The target is the copper chaperone PCu(A)C from Ahrensia marina.

Target sequence, possibly a single domain: MSVAEDMIQSGRVQVQSSWARASVGTMRPTAAYMTLQNTGDQPIVVSAIESEISGKISMHQTVVNAEGISTMRPLKSIDLAPGEKFEFAPGNHHIMIMELKKALVKDKKFSLKLVFEDKSEKIVEVPVLGMGARSLGEK

Starting nanobody, numbered sequentially along the chain: QVQLQESGGGLVQPGGSLRLSCAASGSIASARAVGWYRQAPGKQREPVAISFSNGNPWYAEPVKGRFTISRDNAQNKVYLQMNSLKPEDTAVYYCWLRGSIPGEESWGQGTQVTVSS

Backbone model:
């Protein structure tokens, strides 16, 4: 039994299918994607995502209004009930990576840090795919 | 705001079964999660079973193999089949829904389940 992991929020999250699009230099934003799952029996709250390669990272949700028009809405946090999955995927939710300190290059990797409400942290290794990628299987 | 109403609670002997129902005033198909929590006397409310719009349902360890959550998206109902009931299952059971907007939750008023010989 991993009691220490059960006591902190970062120990209750599993991350799957992480990837990001390569960037055009450092001046334009790019996006990252992953699936989060709360594997514990207590709630978790992801309050921020950070990285040493970026000055600004934000989370966004695609929302369809009553007129059928899709818009993007910033998310301050993601809360997950026990067992709940949350998917960042193209056309749905995404992690916008802005103010890059160096370009994200295809076939390289970088780290994202998930920051939880209880201040615990989880490092996610993120492979970089091509600029036009739409899923982890594309190159 | 979605309204939730539970039914099906009652008194049952150990080893017995009950089926709880929850009627929702709005779409459960568009919700991120629907499910059941319970609160025993003197204890904090705890999750029991959660059905997600994607993926397999989640069950709390004490109820695994005995309880089954299901839903009817067309009729906006959520069910909890409770088998092999134990005195430790005695609690008020609450229907719960998490909407698609972060922070959006709805709770029912609760239905009492009492397991006593």
């Amino acid at each position: 039994m991993s009691v220490a992991e059960d006591m902190i929020q970062s120990g209750r999250v599993q991350v799957q299918s992480s990837w990001a699009r390569a960037s055009v230099g450092t001046m334009r934003p790019t996006a990252a994607y992953m699936t989060l799952q709360n594997t514990g029996d207590q709630p978790i709250v992801v309050s921020a995502i950070e990285s040493e390669i970026s000055g600004k990272i934000s989370m966004h949700q695609t929302v369809v209004n009553a007129e059928g028009i899709s818009t993007m809405r910033p998310l301050k946090s993601i809360d997950l009930a026990p067992g709940e999955k949350f998917e960042f995927a193209p056309g749905n939710h995404h992690i916008m990576i802005m103010e890059l300190k160096k370009a994200l290059v295809k076939d390289k990797k970088f780290s994202l840090k998930l920051v939880f409400e209880d201040k615990s942290e989880k490092i996610v290794e993120v492979p970089v795919l091509g600029m036009g990628a739409r899923s982890l299987g594309e190159k | 705001q979605v309204q939730l109403q539970e039914s099906g609670g009652g008194l049952v002997q150990p080893g017995g079964s009950l089926r709880l129902s929850c009627a929702a005033s709005g779409s459960i198909a568009s919700a991120r999660a629907v499910g059941w929590y319970r609160q025993a006397p003197g204890k904090q409310r705890e999750p029991v079973a959660i059905s997600f719009s994607n993926g397999n349902p989640w069950y709390a360890e004490p109820v695994k193999g005995r309880f089954t959550i299901s839903r009817d998206n067309a009729q906006n109902k959520v069910y909890l089949q409770m088998n092999s009931l134990k005195p430790e299952d005695t609690a008020v059971y609450y229907c719960w829904l998490r909407g698609s907007i972060p922070g959006e939750e709805s709770w029912g008023q609760g239905t009492q389940v009492t397991v006593s010989s």

Nothing here was tested at the bench; all structures and effects on binding are computed predictions.

The first step is Asn54→Gly in the nanobody's CDR2, where the asparagine has no lasting contact with the target. The score is essentially unchanged, and the starting design remains the current lead. Glycine makes no contact either, suggesting that the amide contributes little.

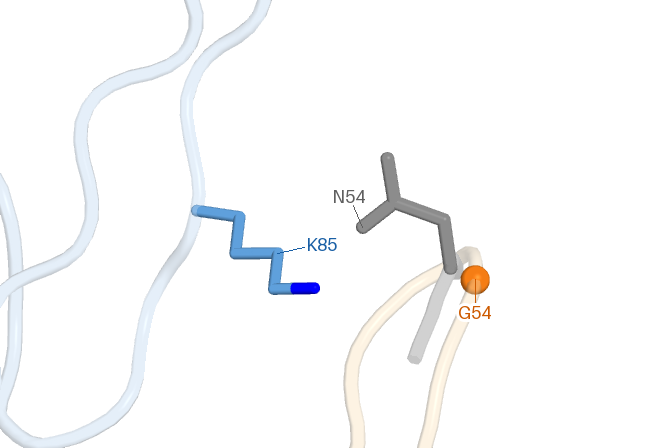
Asn54→Gly near target Lys85, with the old side chain in gray, the new residue in orange and the target in blue. The close-ups each come from a single predicted structure, whose polar contacts are dashed; the text goes by what most predictions agree on, which may be fewer bonds.

Trp58→Gln replaces a CDR2 ring that rests against target Asp41, Pro82 and Gly83. The variant scores far below the current lead. It cannot be placed reliably on the target, probably because glutamine lacks the broad face that covers this patch.

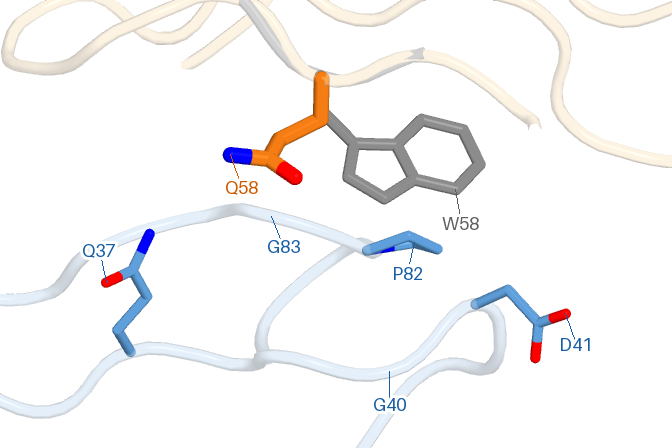
Trp58→Gln laid onto the earlier pose, with target Asp41, Pro82 and Gly83.

In CDR3, Arg98→Ile removes salt bridges to target Asp79 and Glu84. The modelled interaction gets weaker, and no dependable binding arrangement emerges. A hydrocarbon side chain presumably leaves the two carboxylates short of a polar partner.

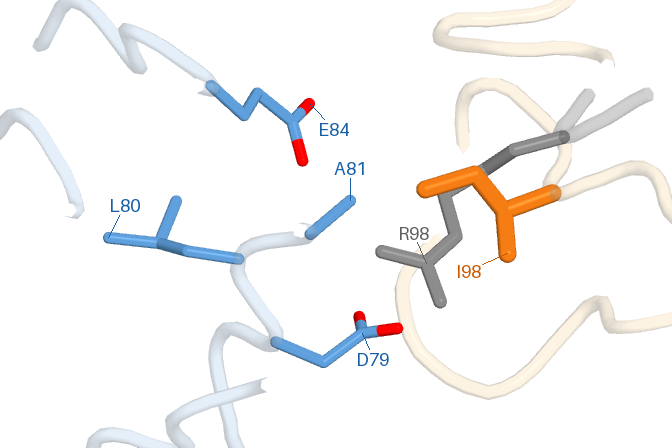
Arg98→Ile beside target Asp79 and Glu84.

Asn54→Asp puts a negative charge at the CDR2 position that makes no lasting contact. The predicted effect is positive, and this variant becomes the current lead. Asp54 also stays clear of the target, while binder Arg32 moves its backbone hydrogen bond from target Asp79 to Lys85. Longer-range attraction to Lys85 may help, though the contacts do not establish this.

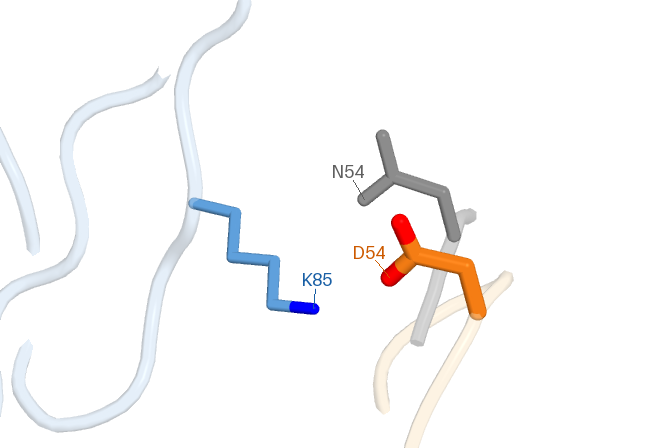
Asn54→Asp near target Lys85.

Ile50→Val shortens a CDR2 side chain that only grazes target Ala81 and Pro82. The predicted effect is strongly negative, and the binder's placement becomes uncertain. Such light contact does not explain the loss; the isoleucine may support neighbouring binder residues.

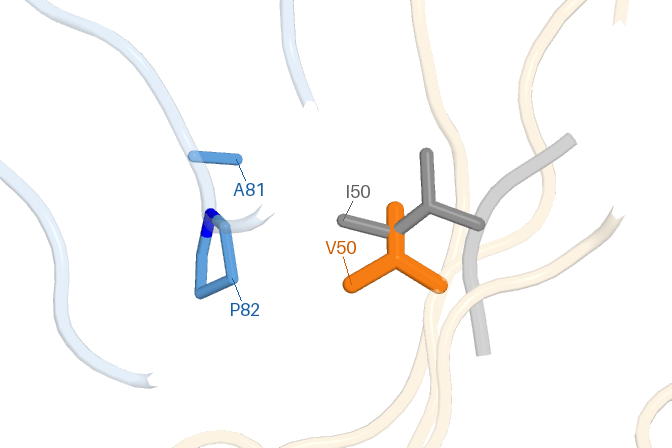
Ile50→Val beside target Ala81 and Pro82.

Phe52→Tyr adds a hydroxyl to a CDR2 ring lying against target Gly83 and Glu84. The result scores below the current lead. Tyrosine keeps those contacts and hydrogen-bonds to the backbone of target Pro82 and Glu84, but binder Arg32 loses its bond to target Lys85. The new bonds may not repay that disturbance.

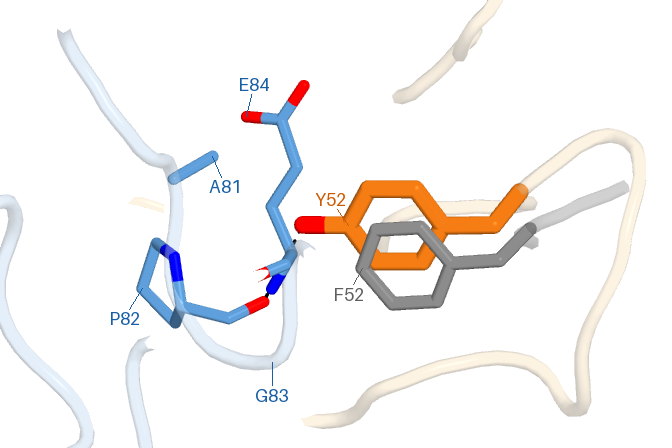
Phe52→Tyr with target Pro82, Gly83 and Glu84.

Phe52→Ser takes the same ring away from target Gly83 and Glu84. The modelled interaction weakens. Serine only brushes target Gly83 and Lys85, and binder Arg32 again loses its Lys85 bond. Binder Ala33 and Gly103 gain contacts with target Glu84 and Asp79, respectively, but serine seems too short to engage the surface itself.

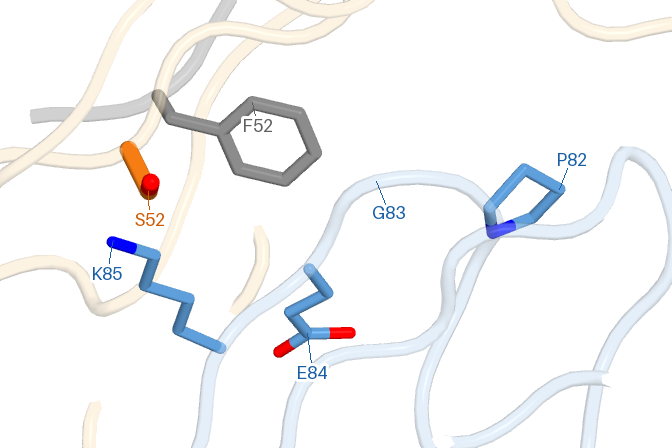
Phe52→Ser with target Gly83, Glu84 and Lys85.

The next step pairs Trp58→Val with Ile101→Leu. In the current lead, the tryptophan covers target Asp41 and Pro82, while the CDR3 isoleucine skims target Gln61 and Arg73. The pair scores lower. Val58 retains only Pro82, Leu101 grazes only Gln61, and binder Arg32 leaves target Phe86. Losing the large ring is a plausible cause, although the two substitutions are not separated.

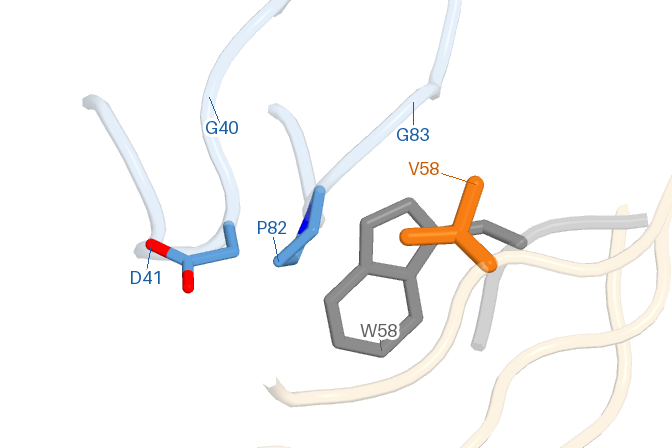
Trp58→Val with target Asp41 and Pro82.

Trp96→Tyr and Arg98→Tyr change CDR3 together. The tryptophan rests on target Ala81; the arginine forms salt bridges with target Asp79 and Glu84 and bonds to the Asp79 backbone. The modelled interaction gets much weaker, with no well-defined complex. Reduced cover of Ala81, a poor fit against the acids, or both could be responsible.

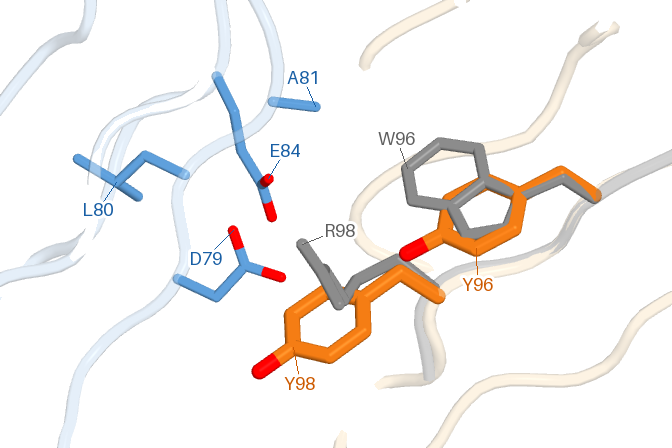
Trp96→Tyr and Arg98→Tyr laid onto the earlier pose, with target Asp79, Ala81 and Glu84.

Phe52→His sets a smaller, polar ring where phenylalanine meets target Gly83 and Glu84. This variant falls far below the current lead and has no trustworthy placement. The imidazole may give up nonpolar contact without lining up compensating hydrogen bonds.

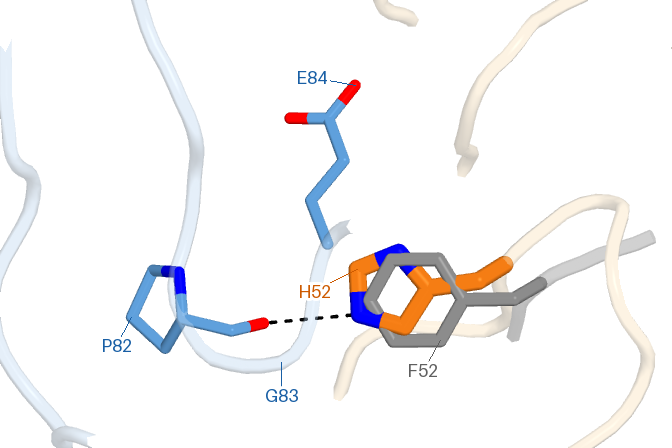
Phe52→His with target Gly83 and Glu84.

Asp54→Leu exchanges the CDR2 carboxylate, which has no persistent target contact, for a hydrophobic group. The predicted effect is negative. Leucine finds no partner, binder Arg32 shifts its backbone bond from target Lys85 back to Asp79, and binder Pro102 leaves target Phe86. This fits an indirect benefit from a negative charge at position 54.

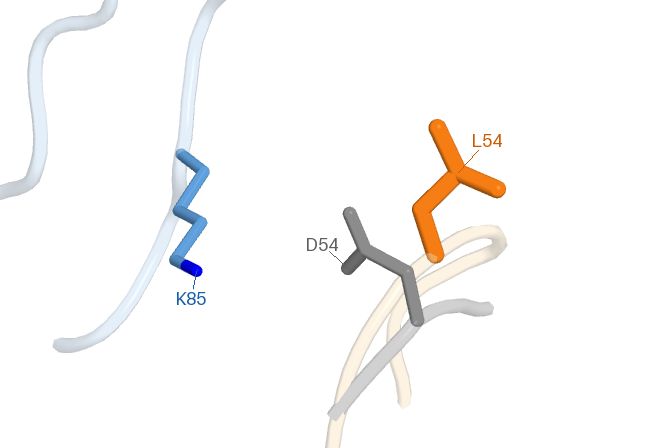
Asp54→Leu near target Lys85.

Arg32→Val in CDR1 comes with Asn56→Ser in CDR2. The arginine forms a salt bridge with target Glu84, bonds to the Lys85 backbone and lies against Phe86; the asparagine has no steady partner. The pair scores about level with the current lead and is not retained. Val32 leans on Glu84 and Ser56 stays free, so nonpolar contact may stand in for the salt bridge in this combination.

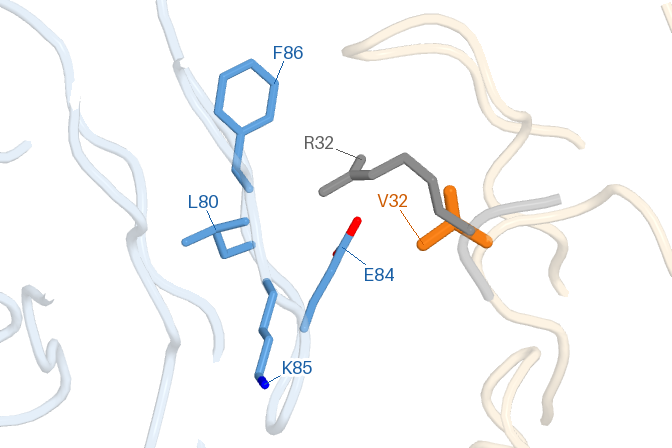
Arg32→Val with target Glu84, Lys85 and Phe86.

Ser100→Asn alters a CDR3 residue in marginal contact with target Gln61. The predicted effect is neutral, leaving the current lead in place. Asparagine makes no lasting contact, and binder Arg32 slips off target Phe86. Position 100 appears peripheral.

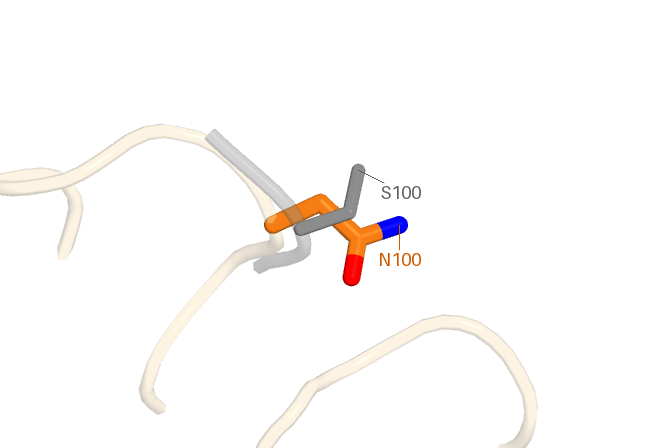
Ser100→Asn, with no target residue close enough to draw.

Arg98→His replaces the arginine that bridges target Asp79 and Glu84 and bonds to the Asp79 backbone. The modelled interaction gets stronger, making this the current lead. Histidine lies against both acids and hydrogen-bonds to each. Binder Pro102 gains contact with target Ile78, and binder Gly103 and Arg32 bond to target Asp79, with Arg32 releasing the Lys85 backbone. A compact hydrogen-bond donor seems to suit this site better than a long cation.

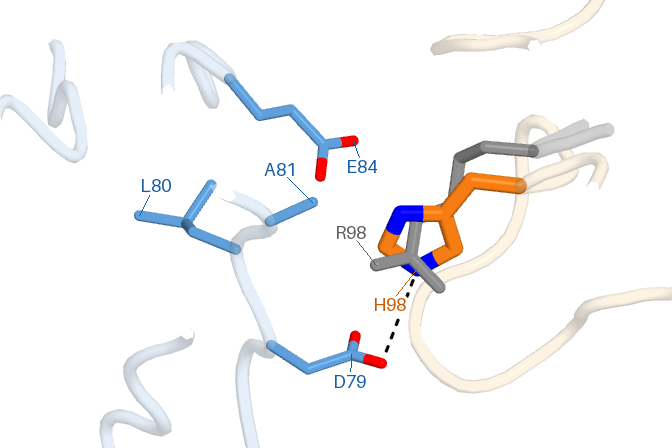
Arg98→His between target Asp79 and Glu84.

Arg32→Asn removes the CDR1 side chain that now bonds to the target's Asp79 backbone, pairs with Glu84 and touches Phe86. The predicted effect is strongly negative, and the model settles on no clear complex. Asparagine may supply neither arginine's reach nor valine's nonpolar surface, though valine was tried in an earlier lead and alongside another substitution.

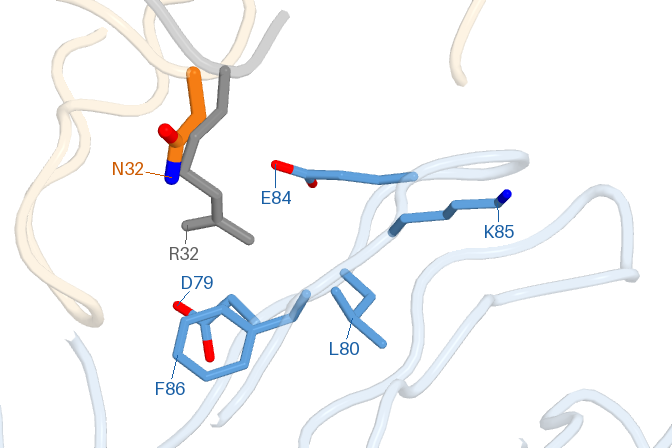
Arg32→Asn with target Asp79, Glu84 and Phe86.

Phe52→Asn is combined with Ile101→Gln. The phenylalanine sits against target Gly83 and Glu84, and the isoleucine lightly touches target Gln61 and Arg73. The pair scores above the current lead and replaces it. Asn52 hydrogen-bonds to the backbone of target Gly83 and Lys85, Gln101 bonds to target Arg73, and binder Asp54 now forms a salt bridge with Lys85. Binder Pro102 and Gly103 lose contacts. Well-placed amides probably outweigh those losses, but neither substitution can be credited alone.

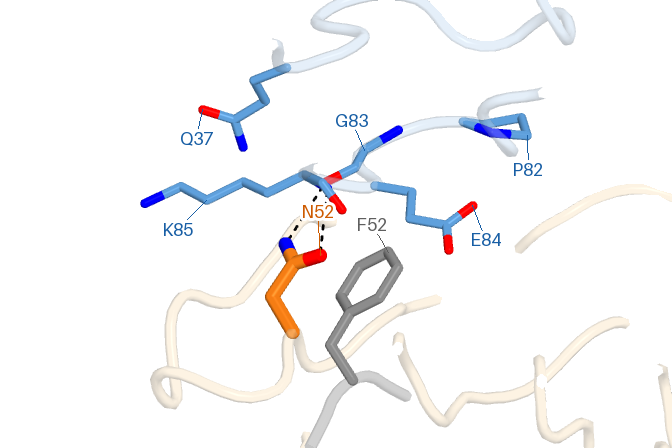
Phe52→Asn with target Gly83, Glu84 and Lys85.

The best design carries Phe52→Asn, Asn54→Asp, Arg98→His and Ile101→Gln. It scores far above the starting nanobody, with moderate confidence in its predicted interface.

Final sequence: QVQLQESGGGLVQPGGSLRLSCAASGSIASARAVGWYRQAPGKQREPVAISNSDGNPWYAEPVKGRFTISRDNAQNKVYLQMNSLKPEDTAVYYCWLHGSQPGEESWGQGTQVTVSS

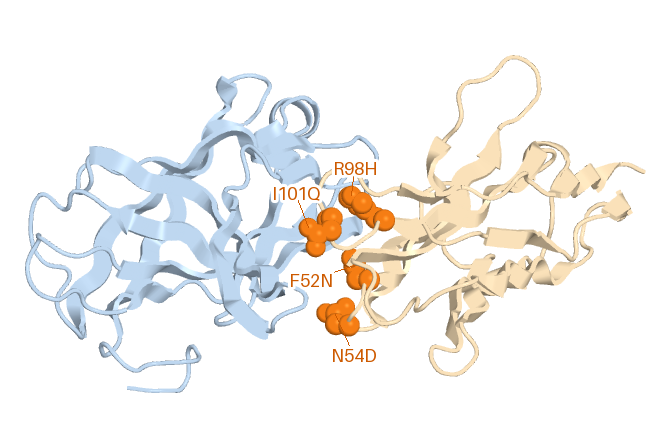
The final complex, with the target in pale blue, the binder in pale orange and the substituted side chains as orange spheres.

The predictions favor a binder that covers the target's Ala81–Gly83 turn with large nonpolar side chains and meets the flanking residues with polar ones. Binder Trp58 and Ile50 are best kept over target Pro82, and Trp96 over Ala81, although Trp96 was never changed alone. At the target's acidic Asp79 and Glu84, the preferred partners are binder His98, ahead of arginine, and Arg32, for which valine was tolerated in one combination.

Near target Lys85, the predictions favor aspartate at binder position 54. They also favor the pairing of Asn52, bonded to the target backbone, with Gln101, bonded to target Arg73. The substitutions to avoid are smaller residues at binder positions 50 and 58, isoleucine at 98, tyrosines at both 96 and 98, asparagine at 32 and leucine at 54. Tyrosine, serine and histidine all fare poorly at 52, where the exact fit appears to matter more than polarity alone.